Editing an antibody against the putative nitrous-oxide reductase NosZ

The target is the putative nitrous-oxide reductase NosZ from Nitrososphaerota.

Target sequence, possibly a single domain of the protein: MYMKKKRYEERQRSSRITRKRIITYGIIATAVSLISYLGYNAMIPVNGTTPVLGAPANHFIKATHSSSSGYTWVSIASAKVKGIRNTGGNVINPDYAFNKGELETFHVINEDYTTKSNHNFNIDEFNVHTKDLAYYESQTITFVADKTGTFEYYCTIHPEMKGEIVID

Starting antibody Fv, with heavy (H:) and light (L:) chains each numbered sequentially: VH: EVQLVESGGGLVQPGGSLRLSCAASEFTISSNWMSWVRQAPGKGLEWVSVISNSGNTFYADSVKGRFTISRDSSKNTLYLQMNSLRAEDTAVYYCARTKKGSYFDYWGQGTLVTVSS VL: DIQMTQPPSPLFASVGDRVTITCRASQSNYKHFAWYQQKPGKAPKLLIYKASKLQSGVPSRFSGSGSETEFTLTISSLQPDDFATYYCQQLYNGKYTFGQGTKVEIK

The predicted pose of the binder on its target:
């Protein structure tokens, strides 16, 4: 009698532990599936349908205005960024040079304090289109430089806010 | 060689309308920034309008709301629709290709628009 | 609004002279300037873009320079073909603005 009761209690405890493991594995599998789905979609560039492997080159560009310079794009100078510099050493309406197949990420911010106009950033050939960014808004867009040639990035609102992208 | 040929100029009464055309050869209008620039008789140059290679349009304040720049890719032709014309719109109108969206690198020979009673 | 001021016409010069035309902008900080030549009854011709870059097919006696709000077209040795009207131009604050023009005439 004692031995049969002890085995019954052990089976009941074992059955509860098995159910808790099944529920735990179900939660873990759901979390892993969700993380995998989000990670997969985050790797898709705006001009593609599938993820692209590799670390992107990061480019930080600002929409600006002043009474002395007017509307301009501004970037920190680097090896891939060329053009006329302002007094702070930053490049005005920068020209970019990329290699074919590179993954490029633009971090676009509207820093137009003086007019607080909306600004947007566009490269038609690569399906790069930000929304209209209000003052202090930013947007990050990633594309693959999958075509060679000379291309233009631009703002739809201000014709002087443009530059060139050369892809070799 | 690049050629731009304007047409459609003529005499028109104040408040009237006129449509200018600019036919291009040796390059594609829709792949370039294209502009209208005018010059009143004996006067300097005045920018009128530009259309970007992406189809975005920009206008001088003096013509905004009255003039419309457009293009027809199938005819490789740029247009300027001018409405509510005024005496001060009297000028030779040039069609110009707009290098880097900023500089007028090729010009047509112009078409004269005269707005007079 | 932007005002582009050139020397008043006419500017008298002789063949062989060094001719300098200065264009003053009321505002400009990124130095995107162009210079055009126009002869009577003809369309303008682009000479200089980006303040200092020579357009293809333009003789090397033409040069452009400038800083801040003053931009200069220089003809190093004036030729008979160079008697014409010269315009400066920039794109600033959503507007393409020309100077009033400077006519170079024979002395």
């Amino acid at each position: 009698m004692y031995m049969k009761k002890k085995r019954y209690e052990e089976r009941q405890r074992s059955s509860r532990i098995t159910r808790k493991r099944i529920i735990t594995y179900g939660i873990i599998a759901t979390a892993v599936s969700l993380i995998s789905y989000l990670g997969y979609n985050a790797m898709i560039p705006v001009n593609g349908t599938t993820p692209v492997l590799g670390a992107p080159a990061n480019h930080f560009i600002k929409a600006t205005h002043s009474s002395s310079s007017g509307y301009t794009w501004v970037s920190i100078a680097s090896a891939k960024v060329k053009g006329i510099r302002n007094t702070g050493g930053n490049v005005i309406n920068p020209d970019y040079a990329f290699n074919k197949g590179e993954l490029e990420t633009f971090h676009v911010i509207n820093e137009d304090y003086t007019t607080k106009s909306n600004h947007n950033f566009n490269i038609d050939e690569f399906n790069v289109h930000t929304k209209d960014l209000a003052y202090y808004e930013s947007q990050t867009i990633t594309f693959v430089a999958d075509k060679t040639g000379t291309f233009e990035y631009y703002c739809t609102i201000h014709p002087e806010m443009k530059g060139e992208i050369v892809i070799d | 060689e690049v050629q731009l040929v304007e047409s459609g100029g003529g005499l028109v009464q104040p408040g009237g309308s006129l449509r200018l055309s600019c036919a291009a050869s040796e390059f594609t209008i829709s792949s370039n920034w294209m502009s209208w620039v005018r010059q009143a008789p004996g006067k300097g140059l005045e920018w009128v309008s530009v259309i970007s290679n992406s189809g975005n349009t920009f206008y001088a304040d003096s013509v905004k709301g009255r003039f419309t720049i457009s293009r027809d890719s199938s005819k490789n032709t740029l247009y300027l629709q001018m409405n509510s014309l005024r005496a001060e719109d009297t000028a030779v109108y040039y069609c110009a290709r707009t290098k880097k969206g900023s500089y007028f690198d090729y010009w047509g020979q112009g078409t004269l628009v005269t707005v007079s009673s | 609004d932007i005002q582009m001021t050139q020397p008043p016409s006419p500017l008298f010069a002789s063949v062989g002279d060094r001719v300098t035309i200065t264009c003053r902008a009321s505002q400009s900080n990124y130095k995107h300037f162009a210079w055009y030549q126009q002869k009577p009854g003809k369309a303008p011709k682009l000479l200089i873009y980006k303040a200092s870059k020579l357009q293809s097919g333009v003789p090397s006696r033409f040069s452009g320079s400038g800083s801040e709000t003053e931009f200069t077209l220089t003809i190093s040795s004036l030729q008979p073909d160079d008697f014409a009207t010269y315009y400066c131009q920039q794109l600033y604050n959503g507007k393409y603005t020309f100077g009033q023009g400077t006519k170079v005439e024979i002395k």

All the structures and binding outcomes here are computed predictions, and none has been measured.

The first trial changes H:tryptophan 33 to asparagine. In CDR-H1, the tryptophan hydrogen-bonds to the target's Glu152 and rests against its Pro159 (target residues carry no prefix). Our model estimates that the edit diminishes binding, so the starting design remains the incumbent, the best design so far. The variant cannot be placed reliably on the target. Asparagine can still donate a hydrogen bond, but it probably lacks the reach and the flat face needed to cover the proline.

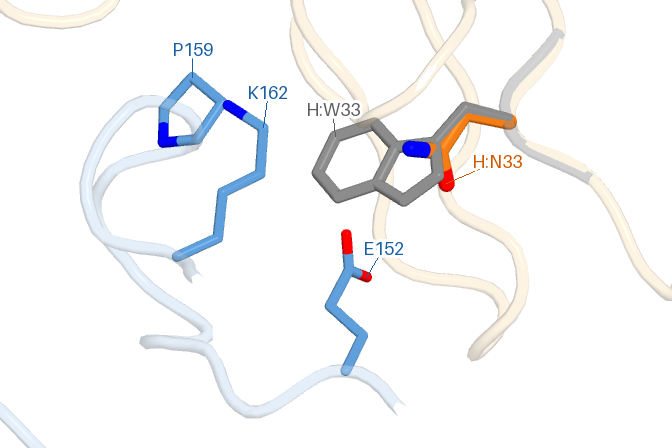
H:tryptophan 33 to asparagine, with the old side chain in gray, the new one in orange, and the target's Glu152, Pro159 and Lys162 in blue. Each close-up shows one of several predicted models, with close polar atoms joined by dashes; a bond that most other predictions lack is treated as absent in the text.

The second trial changes L:tyrosine 96 to phenylalanine in CDR-L3, where the tyrosine only grazes Pro159. The likely effect is that predicted binding gets weaker. The modelled complex is too uncertain to show why. Since only a hydroxyl is removed, that group may help to organize the antibody's own loops.

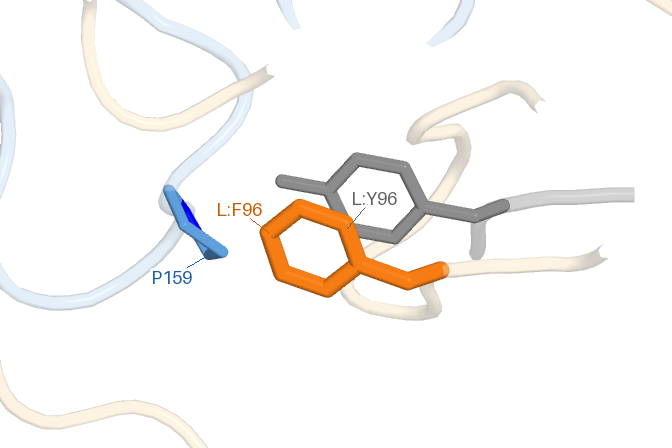
L:tyrosine 96 to phenylalanine, beside the target's Pro159.

The third trial changes L:glycine 94 to proline. The backbone of this CDR-L3 glycine hydrogen-bonds to Glu160. Judged against the incumbent, the predicted effect on binding is a reduction, and no dependable binding geometry emerges. Proline has no amide hydrogen and restricts the backbone, either of which could disturb the link to Glu160.

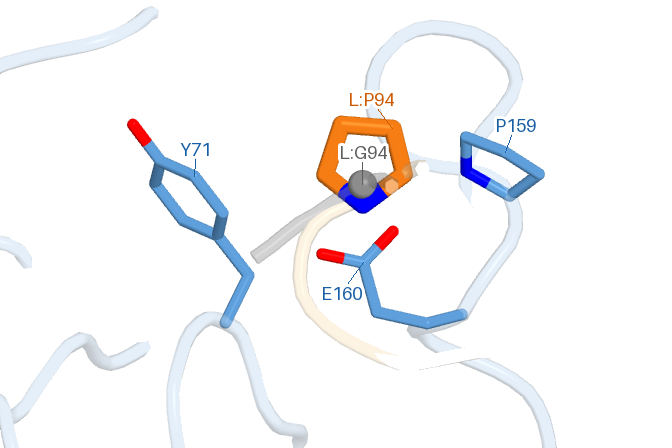
L:glycine 94 to proline, with the target's Tyr71, Pro159 and Glu160.

The fourth trial changes L:tyrosine 96 to threonine, again at the edge of Pro159. When introduced into this binder, the edit is expected to impair binding. The threonine's contacts are unresolved. Neither a ring alone nor a hydroxyl on a short side chain substitutes for tyrosine, which suggests that this residue matters more than its faint target contact implies.

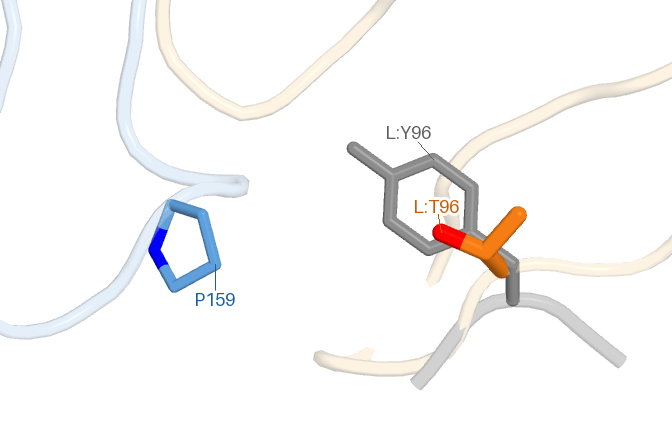
L:tyrosine 96 to threonine, beside the target's Pro159.

The fifth trial combines H:asparagine 56 to leucine, L:asparagine 93 to tyrosine, L:glycine 94 to threonine and L:tyrosine 96 to tryptophan. H:Asn56, in CDR-H2, lies against Thr156. In CDR-L3, L:Asn93 hydrogen-bonds to His65 and leans on Tyr71, both it and L:Gly94 hold Glu160 through their backbones, and L:Tyr96 brushes Pro159. With these edits in place, the binder is predicted to underperform the incumbent. Its position on the target is unclear. Larger side chains may crowd CDR-L3, but no single edit can be blamed.

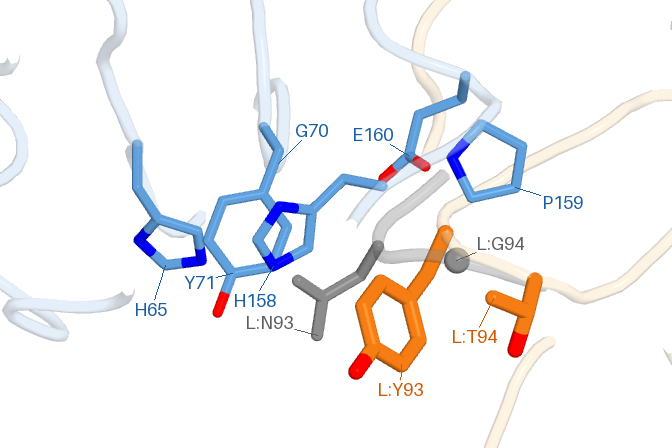
L:asparagine 93 to tyrosine and L:glycine 94 to threonine, near the target's His65, Tyr71, His158 and Glu160.

The sixth trial changes L:serine 28 to threonine, L:asparagine 29 to methionine and L:tyrosine 96 to lysine. The old contacts are all glancing: in CDR-L1, L:Ser28 meets Ser68 and L:Asn29 meets Ser69 and Ile92, while L:Tyr96 meets Pro159. Honestly, this mutant looks like a step backward in the prediction. There are no trustworthy new contacts to explain it. Losing L:Tyr96 fits the earlier results, though the CDR-L1 edits may also contribute.

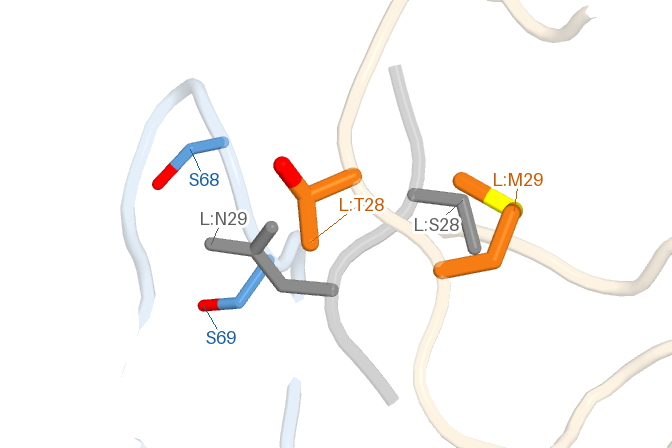
L:asparagine 29 to methionine and L:serine 28 to threonine, with the target's Ser68 and Ser69.

The seventh trial changes H:glycine 101 to isoleucine, L:asparagine 29 to proline, L:leucine 91 to valine and L:asparagine 93 to arginine. H:Gly101, in CDR-H3, skims Lys162, and L:Asn29 skims Ser69 and Ile92. In CDR-L3, L:Leu91 covers Pro159 and Glu160, while L:Asn93 engages His65, Tyr71 and Glu160. Our model estimates that the set diminishes binding, and it settles on no clear complex. Removing a glycine and adding a proline could reshape the loops, and valine may fall short of the surface that leucine reaches.

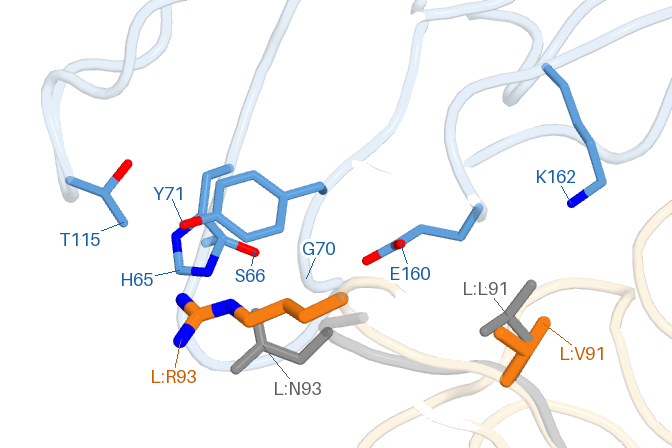
L:asparagine 93 to arginine and L:leucine 91 to valine, near the target's His65, Tyr71, Glu160 and Lys162.

The eighth trial changes H:phenylalanine 58 to tyrosine, L:tyrosine 30 to arginine and L:asparagine 93 to aspartate. H:Phe58, in CDR-H2, sits against Thr156, Ile157 and Pro159. L:Tyr30, in CDR-L1, just reaches Ile84, and L:Asn93 contacts His65, Tyr71 and Glu160. The predicted effect of these edits is that binding gets weaker. The bound arrangement is uncertain, but one possible cost is placing a negative aspartate near the negative Glu160.

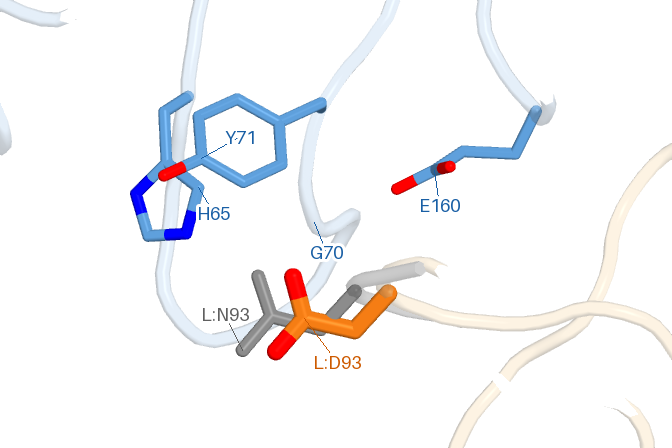
L:asparagine 93 to aspartate, with the target's His65, Gly70, Tyr71 and Glu160.

The ninth trial changes L:tyrosine 92 to phenylalanine. This CDR-L3 tyrosine lies along Ser68, Ser69 and Gly70 and hydrogen-bonds to the backbone of Ser67 and Gly70. Judged against the incumbent, the computed effect on binding is a large improvement, and the variant becomes the new incumbent. L:Phe92 stays against Ser69 and Gly70 without those hydrogen bonds. Burying a hydroxyl means stripping away its water, and the bonds it makes here may not repay that cost. A bare ring may also settle more easily against glycine's exposed backbone.

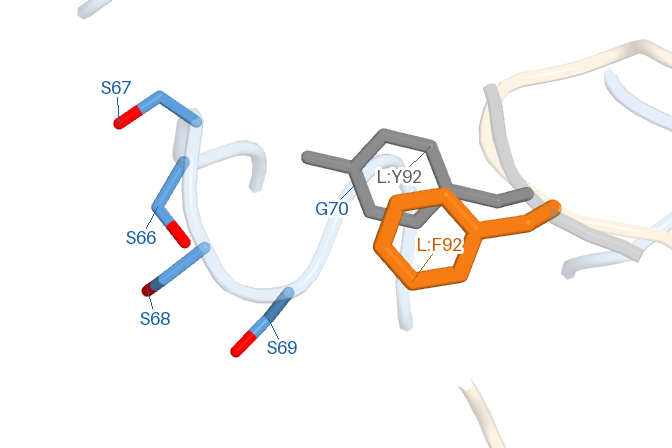
L:tyrosine 92 to phenylalanine, beside the target's Ser66 through Gly70.

The tenth trial, now with L:Phe92, changes H:serine 54 to phenylalanine, H:glycine 101 to aspartate and L:leucine 91 to lysine. H:Ser54, in CDR-H2, hydrogen-bonds to Asp124 and Tyr154 and nestles against the latter. H:Gly101 grazes Lys162, and L:Leu91 covers Pro159 and Glu160. When introduced together, the edits are predicted to impair binding severely. No convincing complex results. Phenylalanine cannot make serine's side-chain hydrogen bonds, and lysine brings a charge to a nonpolar contact with proline, so either could be costly.

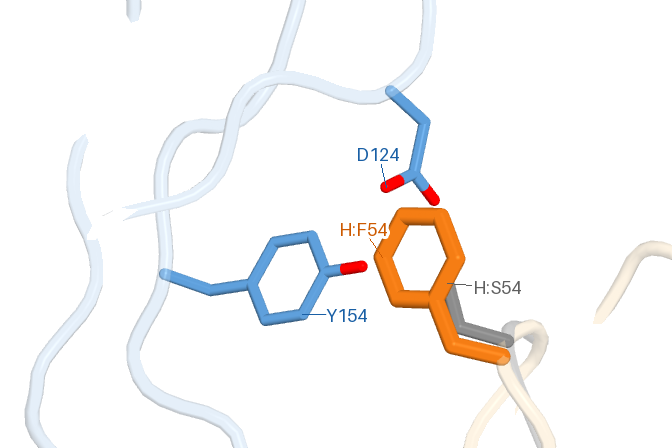
H:serine 54 to phenylalanine, with the target's Asp124 and Tyr154.

The eleventh trial changes H:tryptophan 33 to phenylalanine, H:asparagine 56 to histidine, H:serine 102 to threonine and L:glycine 94 to asparagine. In the incumbent, H:Trp33 rests on Pro159 and H:Asn56 on Thr156. H:Ser102, in CDR-H3, hydrogen-bonds to Lys162, and the L:Gly94 backbone to Glu160. With these edits in place, the binder is expected to outbind the incumbent, and all four are carried forward.

The antibody shifts on the target. H:Phe33 now spans Tyr154, Thr156 and Pro159, while H:His56 hydrogen-bonds to Asp132 and touches Ile157. H:Thr102 and L:Asn94 keep their predecessors' bonds. Nearby, H:Ser52 meets Thr156, H:Asn53 bonds to Tyr154, and H:Ser54 trades Asp124 for Thr156, while H:Phe58 leaves Thr156 and Pro159. A smaller ring at H:33 may let CDR-H2 reseat while keeping the aromatic face that asparagine lacks, but the credit belongs to the set.

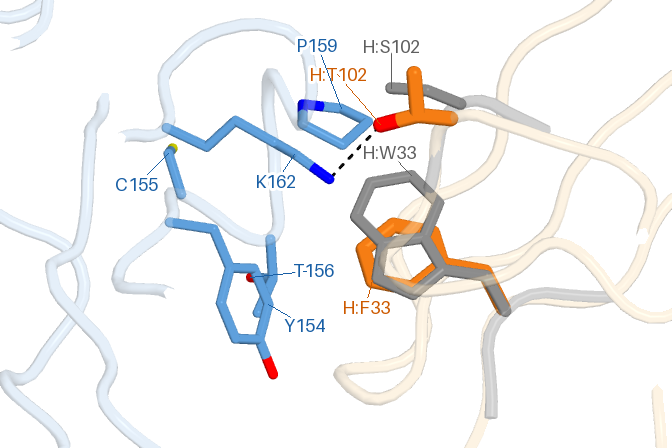
H:tryptophan 33 to phenylalanine and H:serine 102 to threonine, near the target's Tyr154, Thr156, Pro159 and Lys162.

The twelfth trial changes H:asparagine 53 to glutamate, H:glycine 101 to tyrosine and L:tyrosine 30 to valine. H:Asn53, in CDR-H2, hydrogen-bonds to Tyr154, H:Gly101 now brushes Pro159, and L:Tyr30 has no consistent partner. Honestly, the modelled mutant looks like a large step backward. H:Tyr101 gains contact with Tyr154, L:Val30 with Ile84 and H:Lys100 with Glu152. However, H:Glu53 only skims Tyr154 and Thr156, H:Phe33 loses Tyr154, and H:Ser52 and H:Ser54 lose their respective packing and hydrogen bond with Thr156. The new packing apparently cannot make up for loosening this patch.

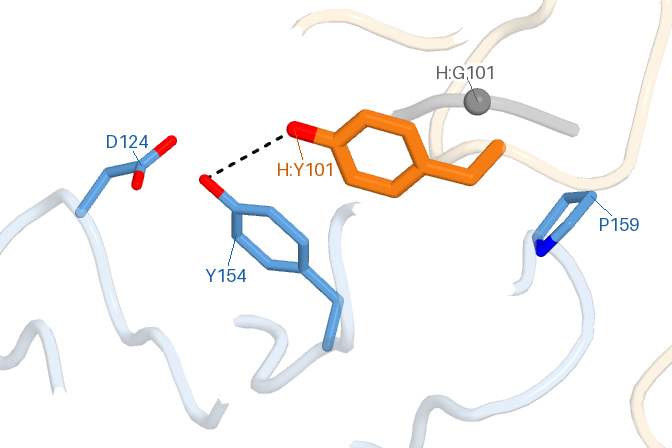
H:glycine 101 to tyrosine, with the target's Asp124, Tyr154 and Pro159.

The thirteenth trial changes H:phenylalanine 33 to tyrosine, H:lysine 100 to arginine, L:asparagine 29 to glutamine and L:lysine 53 to tyrosine. H:Phe33 covers Tyr154, Thr156 and Pro159. H:Lys100, in CDR-H3, forms salt bridges with Asp124 and Glu125, and its backbone bonds to Lys162. L:Asn29 lightly meets Ser69 and Glu160, as L:Lys53 in CDR-L2 does Glu164. Our model estimates that these edits greatly diminish binding, leaving no reliable structure to inspect. An added hydroxyl at H:33 or a bulkier charged group at H:100 might fit poorly, though their effects cannot be separated from the rest.

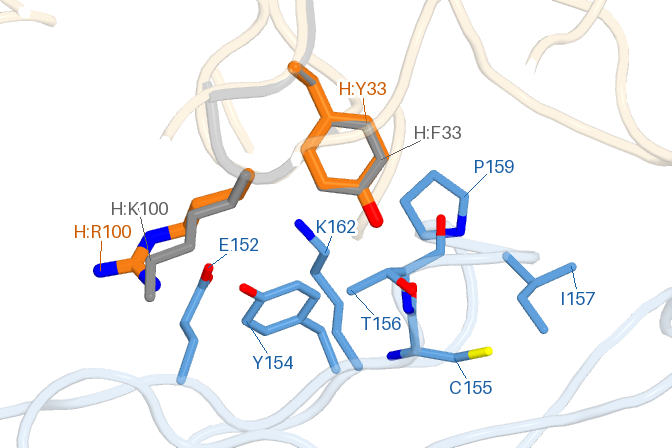
H:lysine 100 to arginine and H:phenylalanine 33 to tyrosine, near the target's Glu152, Tyr154, Thr156, Pro159 and Lys162.

The fourteenth trial changes H:serine 54 to threonine, H:phenylalanine 58 to asparagine and L:histidine 32 to methionine. H:Ser54 touches and hydrogen-bonds to Thr156, and H:Phe58 leans on Ile157. L:His32, in CDR-L1, bonds to the backbone of Glu160 and lies against Glu160 and Lys162. The expected effect is that binding gets stronger, and all three edits are kept. H:Thr54 retains the bond to Thr156, H:Asn58 makes no lasting contact, and L:Met32 rests on Lys162. H:Lys100 gains packing with Glu152 and loses its salt bridge to Glu125. Flexible methionine may suit lysine's hydrocarbon stem, and threonine may steady CDR-H2, but the contacts do not clearly explain the gain.

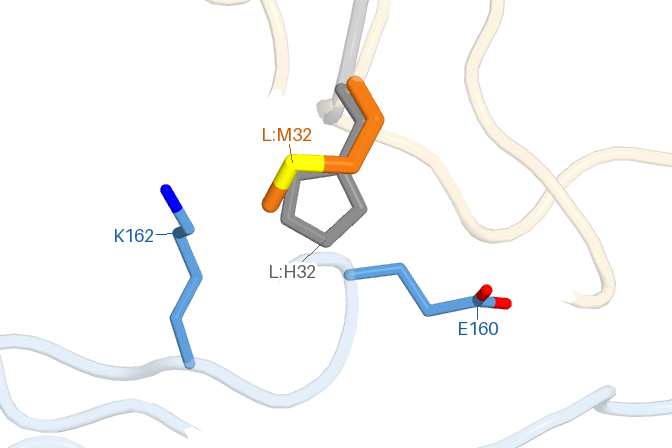
L:histidine 32 to methionine, with the target's Glu160 and Lys162.

This incumbent is the best design overall, with a confidently modelled interface and far better predicted binding than the start. Its new residues are H:Phe33, H:Thr54, H:His56, H:Asn58, H:Thr102, L:Met32, L:Phe92 and L:Asn94.

Final sequence: VH: EVQLVESGGGLVQPGGSLRLSCAASEFTISSNFMSWVRQAPGKGLEWVSVISNTGHTNYADSVKGRFTISRDSSKNTLYLQMNSLRAEDTAVYYCARTKKGTYFDYWGQGTLVTVSS VL: DIQMTQPPSPLFASVGDRVTITCRASQSNYKMFAWYQQKPGKAPKLLIYKASKLQSGVPSRFSGSGSETEFTLTISSLQPDDFATYYCQQLFNNKYTFGQGTKVEIK

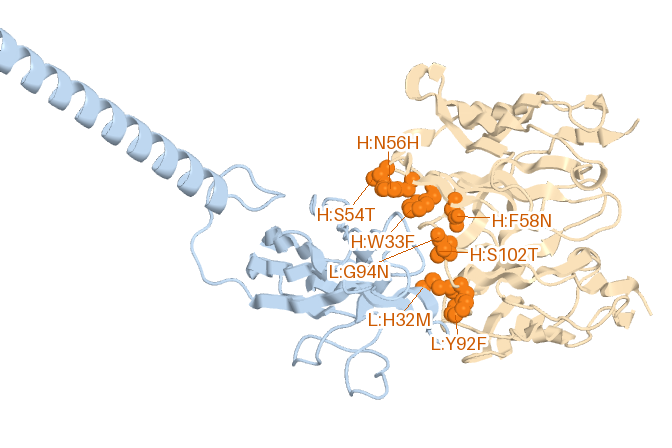
The whole final complex, with the target in pale blue, the binder in pale orange, and side chains that differ from the start as orange spheres.

Against this target, the predictions most clearly favor phenylalanine over tyrosine at L:92, lying on Ser69 and Gly70, which is the only gain traced to a single edit. They also favor a heavy chain that fits closely around Tyr154, Thr156 and Pro159, using a plain aromatic ring at H:33, small polar side chains from H:52 to H:54, and histidine at H:56 reaching Asp132 and Thr156. In the favored light chain, nonpolar L:Leu91 covers Pro159, L:Asn93 bonds to His65, L:Asn94 meets Tyr71 and His158, and the backbones of both asparagines hold Glu160. L:Met32 and the H:Lys100 backbone engage Lys162, while the positive L:Lys50 pairs with Glu152 and Glu164.

The predictions disfavor asparagine at H:33, proline at L:94 and replacing L:Tyr96. More tentatively, because the edits come in groups, they argue against replacing L:Leu91, L:Asn93, L:Asn29 or H:Gly101, and against bringing charge or large side chains to H:53 and H:54.